Biochemist: What is the target, and where does the binder sit?

Structural biologist: It is a DUF3644 domain-containing protein from Actinomycetes, possibly just one domain of it. The binder, a nanobody, sits against a mostly helical surface and neighboring loops, where hydrophobic and charged side chains mix. All structures and binding effects here are computed, not measured.

Biochemist: The target sequence is: MPRESYNVRILRSKAIASLRTGVAAFNGLDDDARTTTVLLHLQHAFEMLLKAILEAKKDAGVFDKRTQKSISLERAINRCQQIGAVKLTDEEAGVIRHLDAMRDAEQHWHLVVDEGLLYHNARTAVTLFDDLLQRVFSENLSDHIPK

The starting nanobody is: EVQLLESGGGLVQAGDSLRLSCAASGRFFLLLIMGWFRQAPGKEREFVAAIIWPSGITYYADSVKGRFTISRDNAKNTVYLQMNSLKPEDTAIYYCAALVLTESDDSGYYRKNEYWGQGTQVTVSS

The two are predicted to dock like this:
């Protein structure tokens, strides 16, 4: 029987671990670094997840042997929109792009992200992450996150 | 390769309104964020307002909330800052800034670059 590759398992495991860290930071920390930690780990989670999806679907563009570079998040988004078995929608791509833009704004422009806005975007992101896990890997996020 | 062109600054009196514009031009793949910063003489540059380009969601500094409105025209790659109820404290050089995805020389890779305009003076007299 065909088996999931080692690279797919590692990338998916890293994606789930990053998501858990982001969720834990949102729920458990009450300090000035909470917004930064949540945004960093949620964005990283999607980057790893999309790469795992592309590896699982055997997309040739995840790693370029010639340049030794992994694809950018934006290119991974575009490729996931084009793969029929994935069919990342424009709305779903927008969620990931918004999260990435919030992280960039916070890191590079030192914007203070409102707690309510952070909460809303984190809930939306976690829901999308779970939807993609189910869609592509037939897994549920609840199987990997306590409680 | 990306240029930000600000306009709309000037001298006004306290309580007046003013509208700034900033158009992005040049070679790029996608706008991510556009926004406004300001710097008064002898002070550090501070954030004013920003708009996340894909979603249209906006952010404001506390000092301008309720008085300033940021908006965009997607077709023109232009951001606007409507400044109402201006105060002498709003006097500054206003800079447009953008975070943009550009294509690197290596095909298939995108780079995030930050660009700044030259600034436009806003002076609010009492």
């Amino acid at each position: 029987m065909p088996r999931e590759s080692y690279n797919v398992r590692i990338l998916r495991s890293k994606a789930i671990a990053s998501l858990r860290t982001g969720v834990a930071a949102f729920n458990g920390l009450d300090d000035d670094a909470r917004t930064t930690t949540v945004l960093l780990h949620l964005q990283h989670a999607f980057e790893m997840l999309l790469k795992a999806i592309l590896e699982a679907k055997k997309d040739a563009g995840v790693f370029d042997k010639r340049t030794q570079k992994s694809i950018s998040l934006e290119r991974a988004i575009n490729r996931c929109q084009q793969i029929g078995a994935v069919k990342l929608t424009d709305e779903e791509a927008g969620v990931i792009r918004h999260l990435d833009a919030m992280r960039d704004a916070e890191q590079h422009w030192h914007l203070v992200v409102d707690e309510g806005l952070l909460y809303h975007n984190a809930r939306t992101a976690v829901t999308l992450f779970d939807d993609l896990l189910q869609r592509v890997f037939s897994e549920n996020l609840s199987d990997h996150i306590p409680k | 390769e990306v240029q930000l062109l600000e306009s709309g600054g000037g001298l006004v009196q306290a309580g007046d309104s003013l509208r700034l514009s900033c158009a992005a031009s040049g070679r790029f793949f996608l706008l991510l964020i556009m926004g406004w910063f300001r710097q008064a003489p002898g002070k550090e540059r501070e954030f004013v307002a920003a708009i996340i380009w894909p979603s249209g969601i906006t952010y404001y500094a506390d000092s301008v909330k309720g008085r300033f409105t940021i908006s965009r025209d997607n077709a023109k790659n232009t951001v606007y800052l409507q400044m109402n109820s201006l105060k002498p404290e709003d006097t500054a050089i206003y800079y447009c800034a953008a975070l943009v995805l550009t294509e690197s020389d290596d095909s298939g890779y995108y780079r995030k670059n930050e660009y700044w305009g030259q600034g436009t003076q806003v002076t609010v007299s009492s």

Numbering runs sequentially along each chain, without an antibody scheme. Each candidate is compared with the parent sequence, the best design so far. First comes Y59I in CDR2, where the tyrosine rests against target L111 and V113. Is it predicted to make the binder less effective?

Structural biologist: No, about equally effective, so the parent stays. Isoleucine keeps L111 and loses V113, suggesting that the ring adds little in this pose.

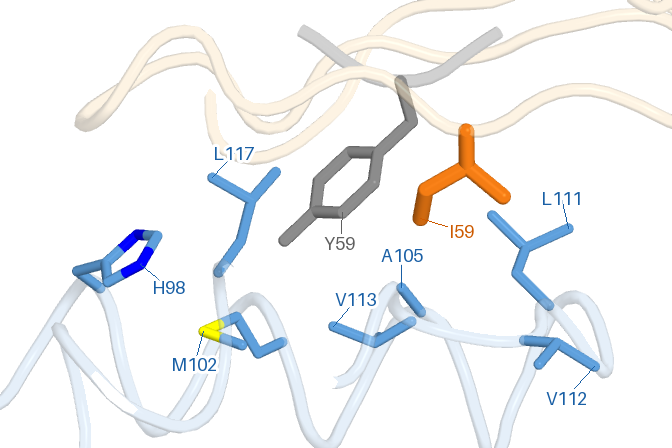
Y59I near target L111 and V113, with the old side chain gray, the new one orange and target residues blue. Here and below, any dashes link polar atoms that lie close in one sampled model; a bond that most other predictions lack is treated as absent in the text.

Biochemist: Next is F29M+I33L+L99K. In CDR1, F29 touches target E74, and I33 touches A105 and W109; L99 in CDR3 meets target D104. How does it rank against the parent?

Structural biologist: They look equivalent in predicted binding, and the parent stays. M29 has no steady contact, L33 keeps the same partners, and K99 touches target D104 and W109. Binder L30 gains target R97, while binder K112 stops packing against D104 and E114 loses its hydrogen bond to W109. Gains and losses may cancel.

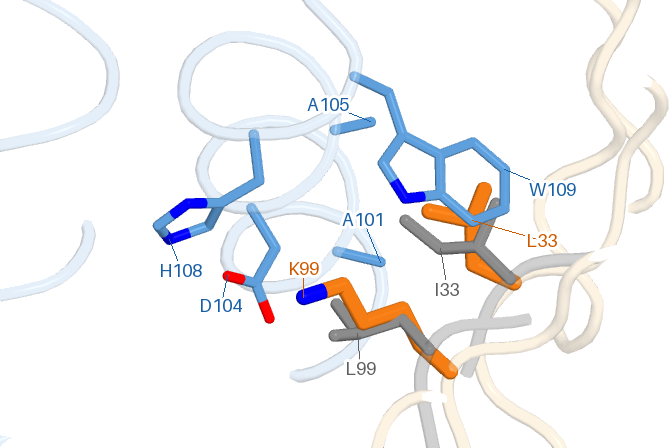
I33L and L99K beside target D104, A105 and W109.

Biochemist: Take F29W+M34W+A97L. F29 contacts target E74, M34 in CDR1 grazes target W109, and A97 in CDR3 sits against that tryptophan. Is the target expected to be held less tightly?

Structural biologist: Yes, less tightly, and no reliable pose emerges, so we keep the parent. Every side chain grows, and crowding near W109 is plausible, but no single mutation can be blamed.

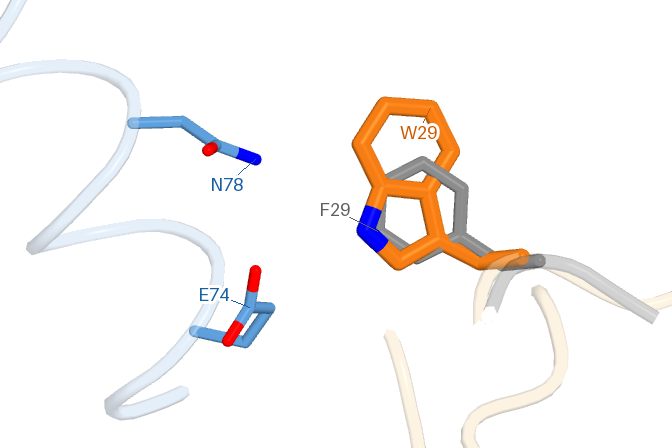
F29W near target E74 and N78.

Biochemist: Then I33V+Y110R+K112V. I33 touches target A105 and W109. In CDR3, Y110 lies against target R75, while K112 forms salt bridges with target D100 and D104, close to R103. Does modelled binding suffer?

Structural biologist: No, it improves, and this becomes the parent sequence. The pose shifts. R110 takes over the salt bridges, still near the like charge of R103. V112 meets target H108, and V33 adds A101. Binder P54 gains target R97 and L99 gains H108 and W109, though E114 loses its hydrogen bond. Moving the positive charge may let the hydrophobic residues settle better, but the credit belongs to the set.

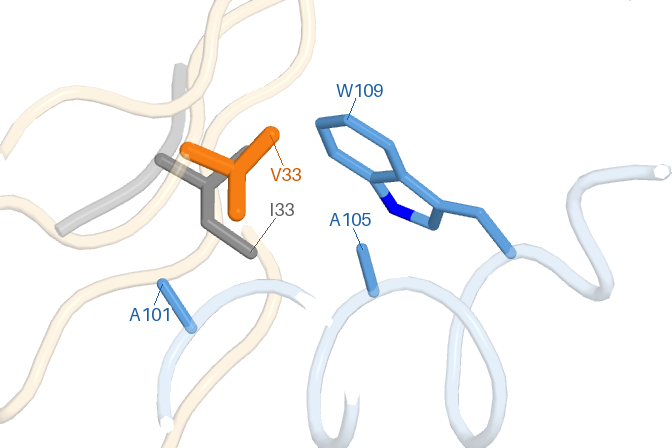
I33V beside target A101, A105 and W109.

Biochemist: In I52N+L99R+Y109F, CDR2's I52 touches target H98, and L99 nestles among target D104, A105, H108 and W109. The binder's Y109, in CDR3, has no steady partner. Which is predicted to bind more strongly, candidate or parent?

Structural biologist: The parent, which stays. The candidate has no convincing pose. Polar replacements at 52 and 99 may spoil hydrophobic packing, although lysine at 99 is tolerated in the earlier combination, so charge alone is an incomplete explanation.

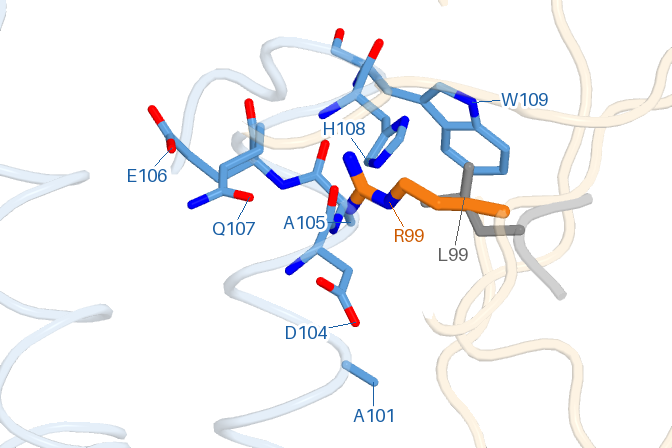
L99R laid onto the parent's pose, near target D104, H108 and W109.

Biochemist: L101I alters a CDR3 leucine that now has no lasting target contact. Should we expect looser binding?

Structural biologist: No, about as tight in the model, so the parent is unchanged. I101 only brushes target E74. Binder L32, D105 and S107 pick up target A101, R75 and T67, respectively, without evident benefit. The position seems peripheral.

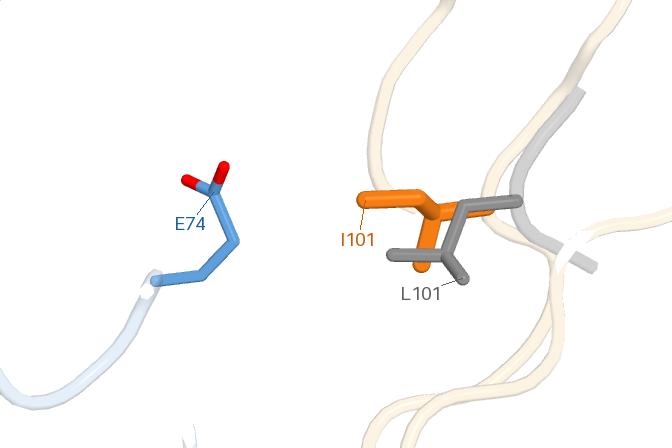
L101I near target E74.

Biochemist: What about G35R+R110T? G35 in CDR1 just reaches target W109, and R110 pairs with target D100 and D104. Is the binder predicted to be less effective?

Structural biologist: Yes, far less, with no dependable pose, and we retain the parent. Threonine cannot form those salt bridges, and arginine may not fit where glycine adjoins W109. Either or both could be responsible.

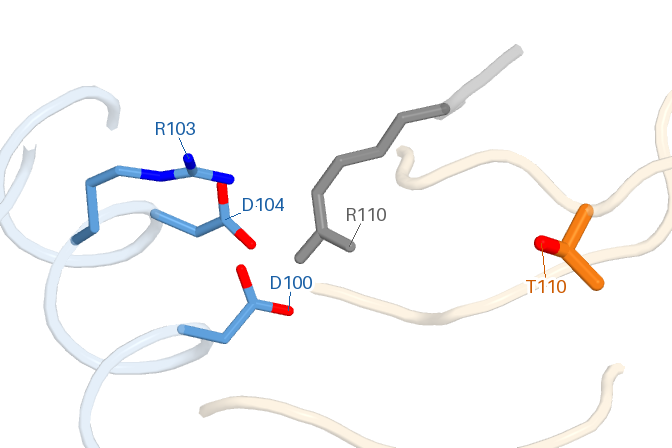
R110T laid onto the parent's pose, beside target D100, R103 and D104.

Biochemist: S55T changes a CDR2 serine that touches and hydrogen-bonds to target H98. Which sequence do the predictions prefer?

Structural biologist: Neither, so the parent stands. Threonine keeps the hydrogen bond and also touches target G94. The shared hydroxyl probably explains the tie.

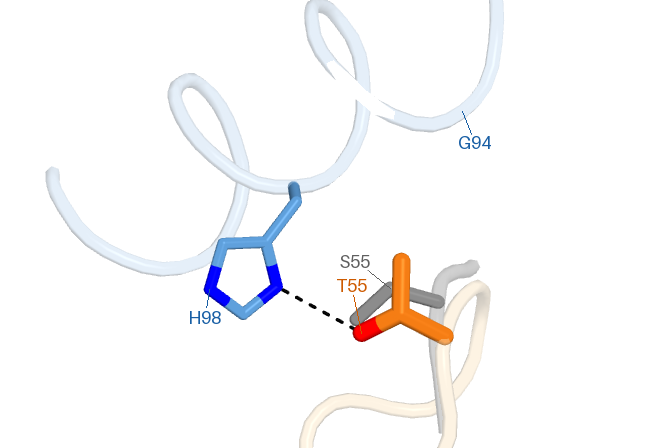
S55T beside target G94 and H98.

Biochemist: Next door is P54N, where the proline lies against target R97 and A101. Does the modelled grip loosen?

Structural biologist: No, it is much the same, and the parent stays. Asparagine keeps R97, gives up A101 and hydrogen-bonds to the backbone of target G94, apparently an even trade.

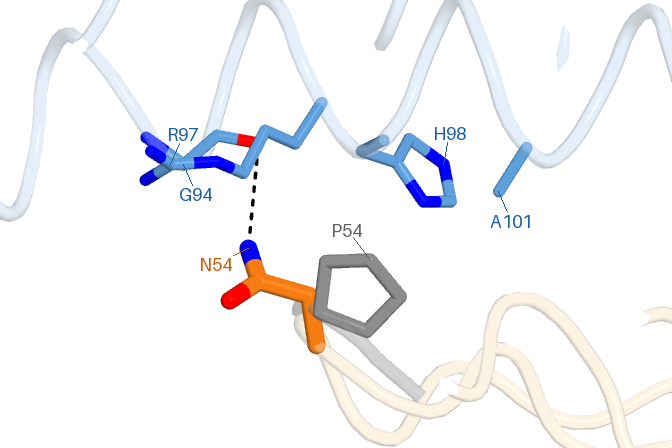
P54N near target G94, R97 and A101.

Biochemist: Now A97V+L99F+V112H, all in CDR3. A97 touches target W109, L99 contacts D104, A105, H108 and W109, and V112 meets H108. Is this expected to weaken binding?

Structural biologist: Yes, by a large margin, so we keep the parent. No trustworthy pose is found. Enlarging these residues together may overfill the space around target H108 and W109, though their separate effects are unknown.

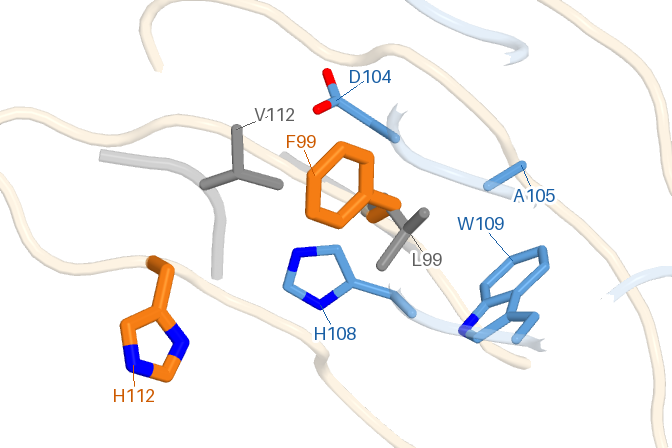
L99F and V112H laid onto the parent's pose, near target H108 and W109.

Biochemist: G108V adds a side chain at a CDR3 glycine with no steady target contact. How does it compare with the parent?

Structural biologist: Predicted binding is level, and the parent remains. Valine reaches target K69, but nonpolar contact with a flexible lysine probably offers little.

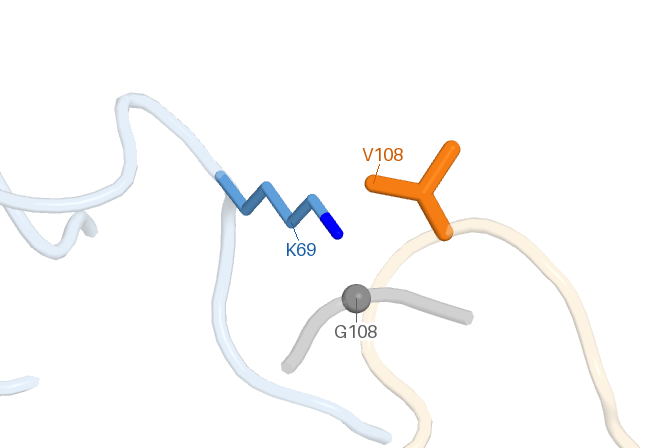
G108V beside target K69.

Biochemist: And G108L, at that same unengaged glycine? Is the target bound less tightly in the model?

Structural biologist: No, about equally, leaving the parent in place. Leucine finds no stable partner. This position seems to have room but little to gain from hydrophobic bulk.

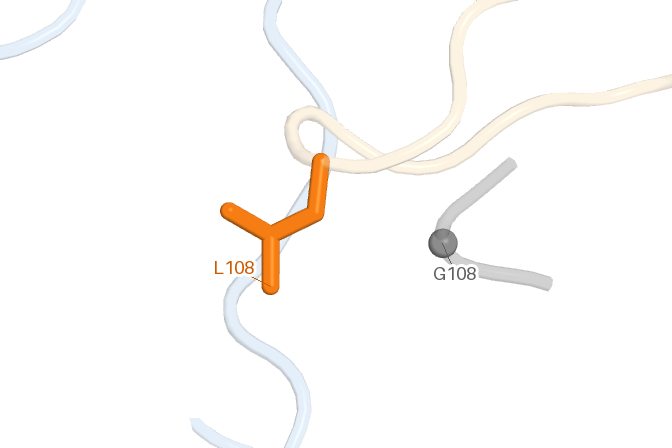
G108L with the parent laid onto the candidate's pose, and no target residue near enough to draw.

Biochemist: Y59I comes up again, on the present parent. Here the tyrosine hydrogen-bonds to target H98 and contacts H98, M102, V113 and L117. Does it make the binder less effective, by prediction?

Structural biologist: No, far more effective, and it becomes the parent sequence. I59 touches just target M102 and L117. In CDR3, binder D105 gains backbone hydrogen bonds with target S72, and D106 gains a salt bridge with R79, while F29 leaves E74. Since the pose shift, position 59 faces different neighbors, and a compact hydrophobic residue may now let the whole binder seat better. A mutation that is neutral in one background can matter greatly in another.

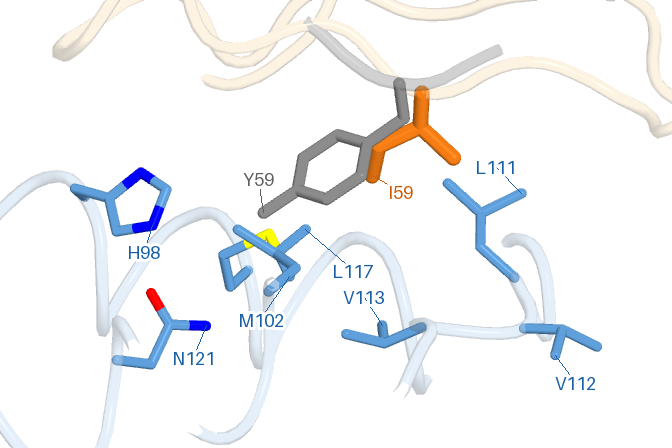
Y59I near target H98, M102 and L117.

Biochemist: Consider L30R+S104D. L30 in CDR1 touches target E74. S104 in CDR3 hydrogen-bonds to target S72 and, through backbone, to R75. Which has the stronger computed binding, candidate or parent?

Structural biologist: The candidate appears stronger and becomes the parent. R30 forms a salt bridge with target E74 and lies against R97 despite their like charges. The binder's new D104 keeps the serine's hydrogen bonds, touches E74 and adds a salt bridge to R75, while binder D105 loses its bonds to S72. Matching the neighboring charges probably helps, though neither mutation is seen alone.

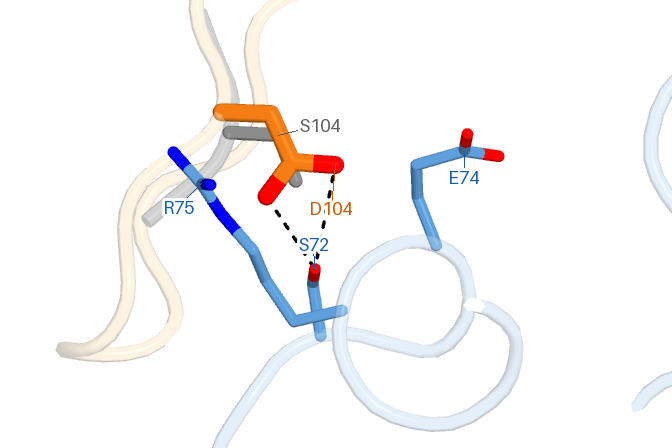
Binder S104D beside target S72, E74 and R75.

Biochemist: Then I57F+A98Y+D105G. I57 in CDR2 contacts target H98 and L117. In CDR3, A98 grazes target W109, and D105 grazes S72 and R75. Is looser binding predicted?

Structural biologist: Yes, so the parent stays. F57 adds target M102, while Y98 and G105 make only glancing contact. Binder F29 and E114 regain target E74 and W109, but I59 loses L117 and binder D104 loses its backbone hydrogen bond to R75. The ring may displace I59, or glycine may loosen CDR3; the causes cannot be separated.

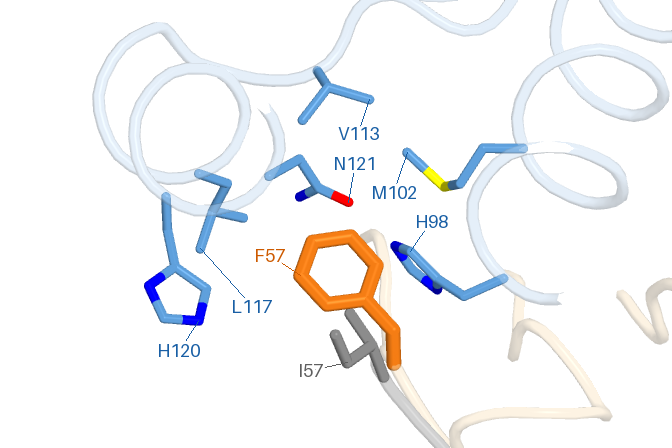
I57F near target H98, M102 and L117.

Biochemist: Which design is best overall?

Structural biologist: The one carrying L30R+I33V+Y59I+S104D+Y110R+K112V. It has a confidently modelled interface and is predicted to bind far better than the start. Its sequence is: EVQLLESGGGLVQAGDSLRLSCAASGRFFRLLVMGWFRQAPGKEREFVAAIIWPSGITIYADSVKGRFTISRDNAKNTVYLQMNSLKPEDTAIYYCAALVLTEDDDSGYRRVNEYWGQGTQVTVSS

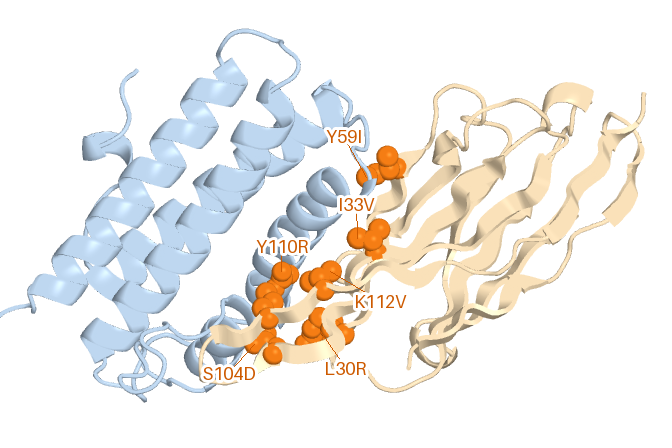
The final complex, with the target pale blue, the binder pale orange and side chains that differ from the start as orange spheres.

Biochemist: So what does this target want from a binder?

Structural biologist: The predictions favor a snug hydrophobic cover for target W109, supplied by binder V33, A97, L99 and framework F37, with framework F47 against target L111. Along target H98, M102 and L117, they favor aliphatic residues at binder 52, 57 and 59, most clearly isoleucine at 59 in the shifted pose. Serine or threonine at 55 supplies a hydroxyl for H98.

Around that core they favor complementary charges: arginine at binder 110 for target D100 and D104, arginine at 30 for E74, and aspartates at binder 104 and 106 for R75 and R79. Binder positions 54, 101 and 108 tolerate the substitutions tried. The predictions argue against crowding target H108 and W109, making binder 52 and 99 polar together, or leaving the target's acidic pair without a partner, although each warning rests on combined mutations.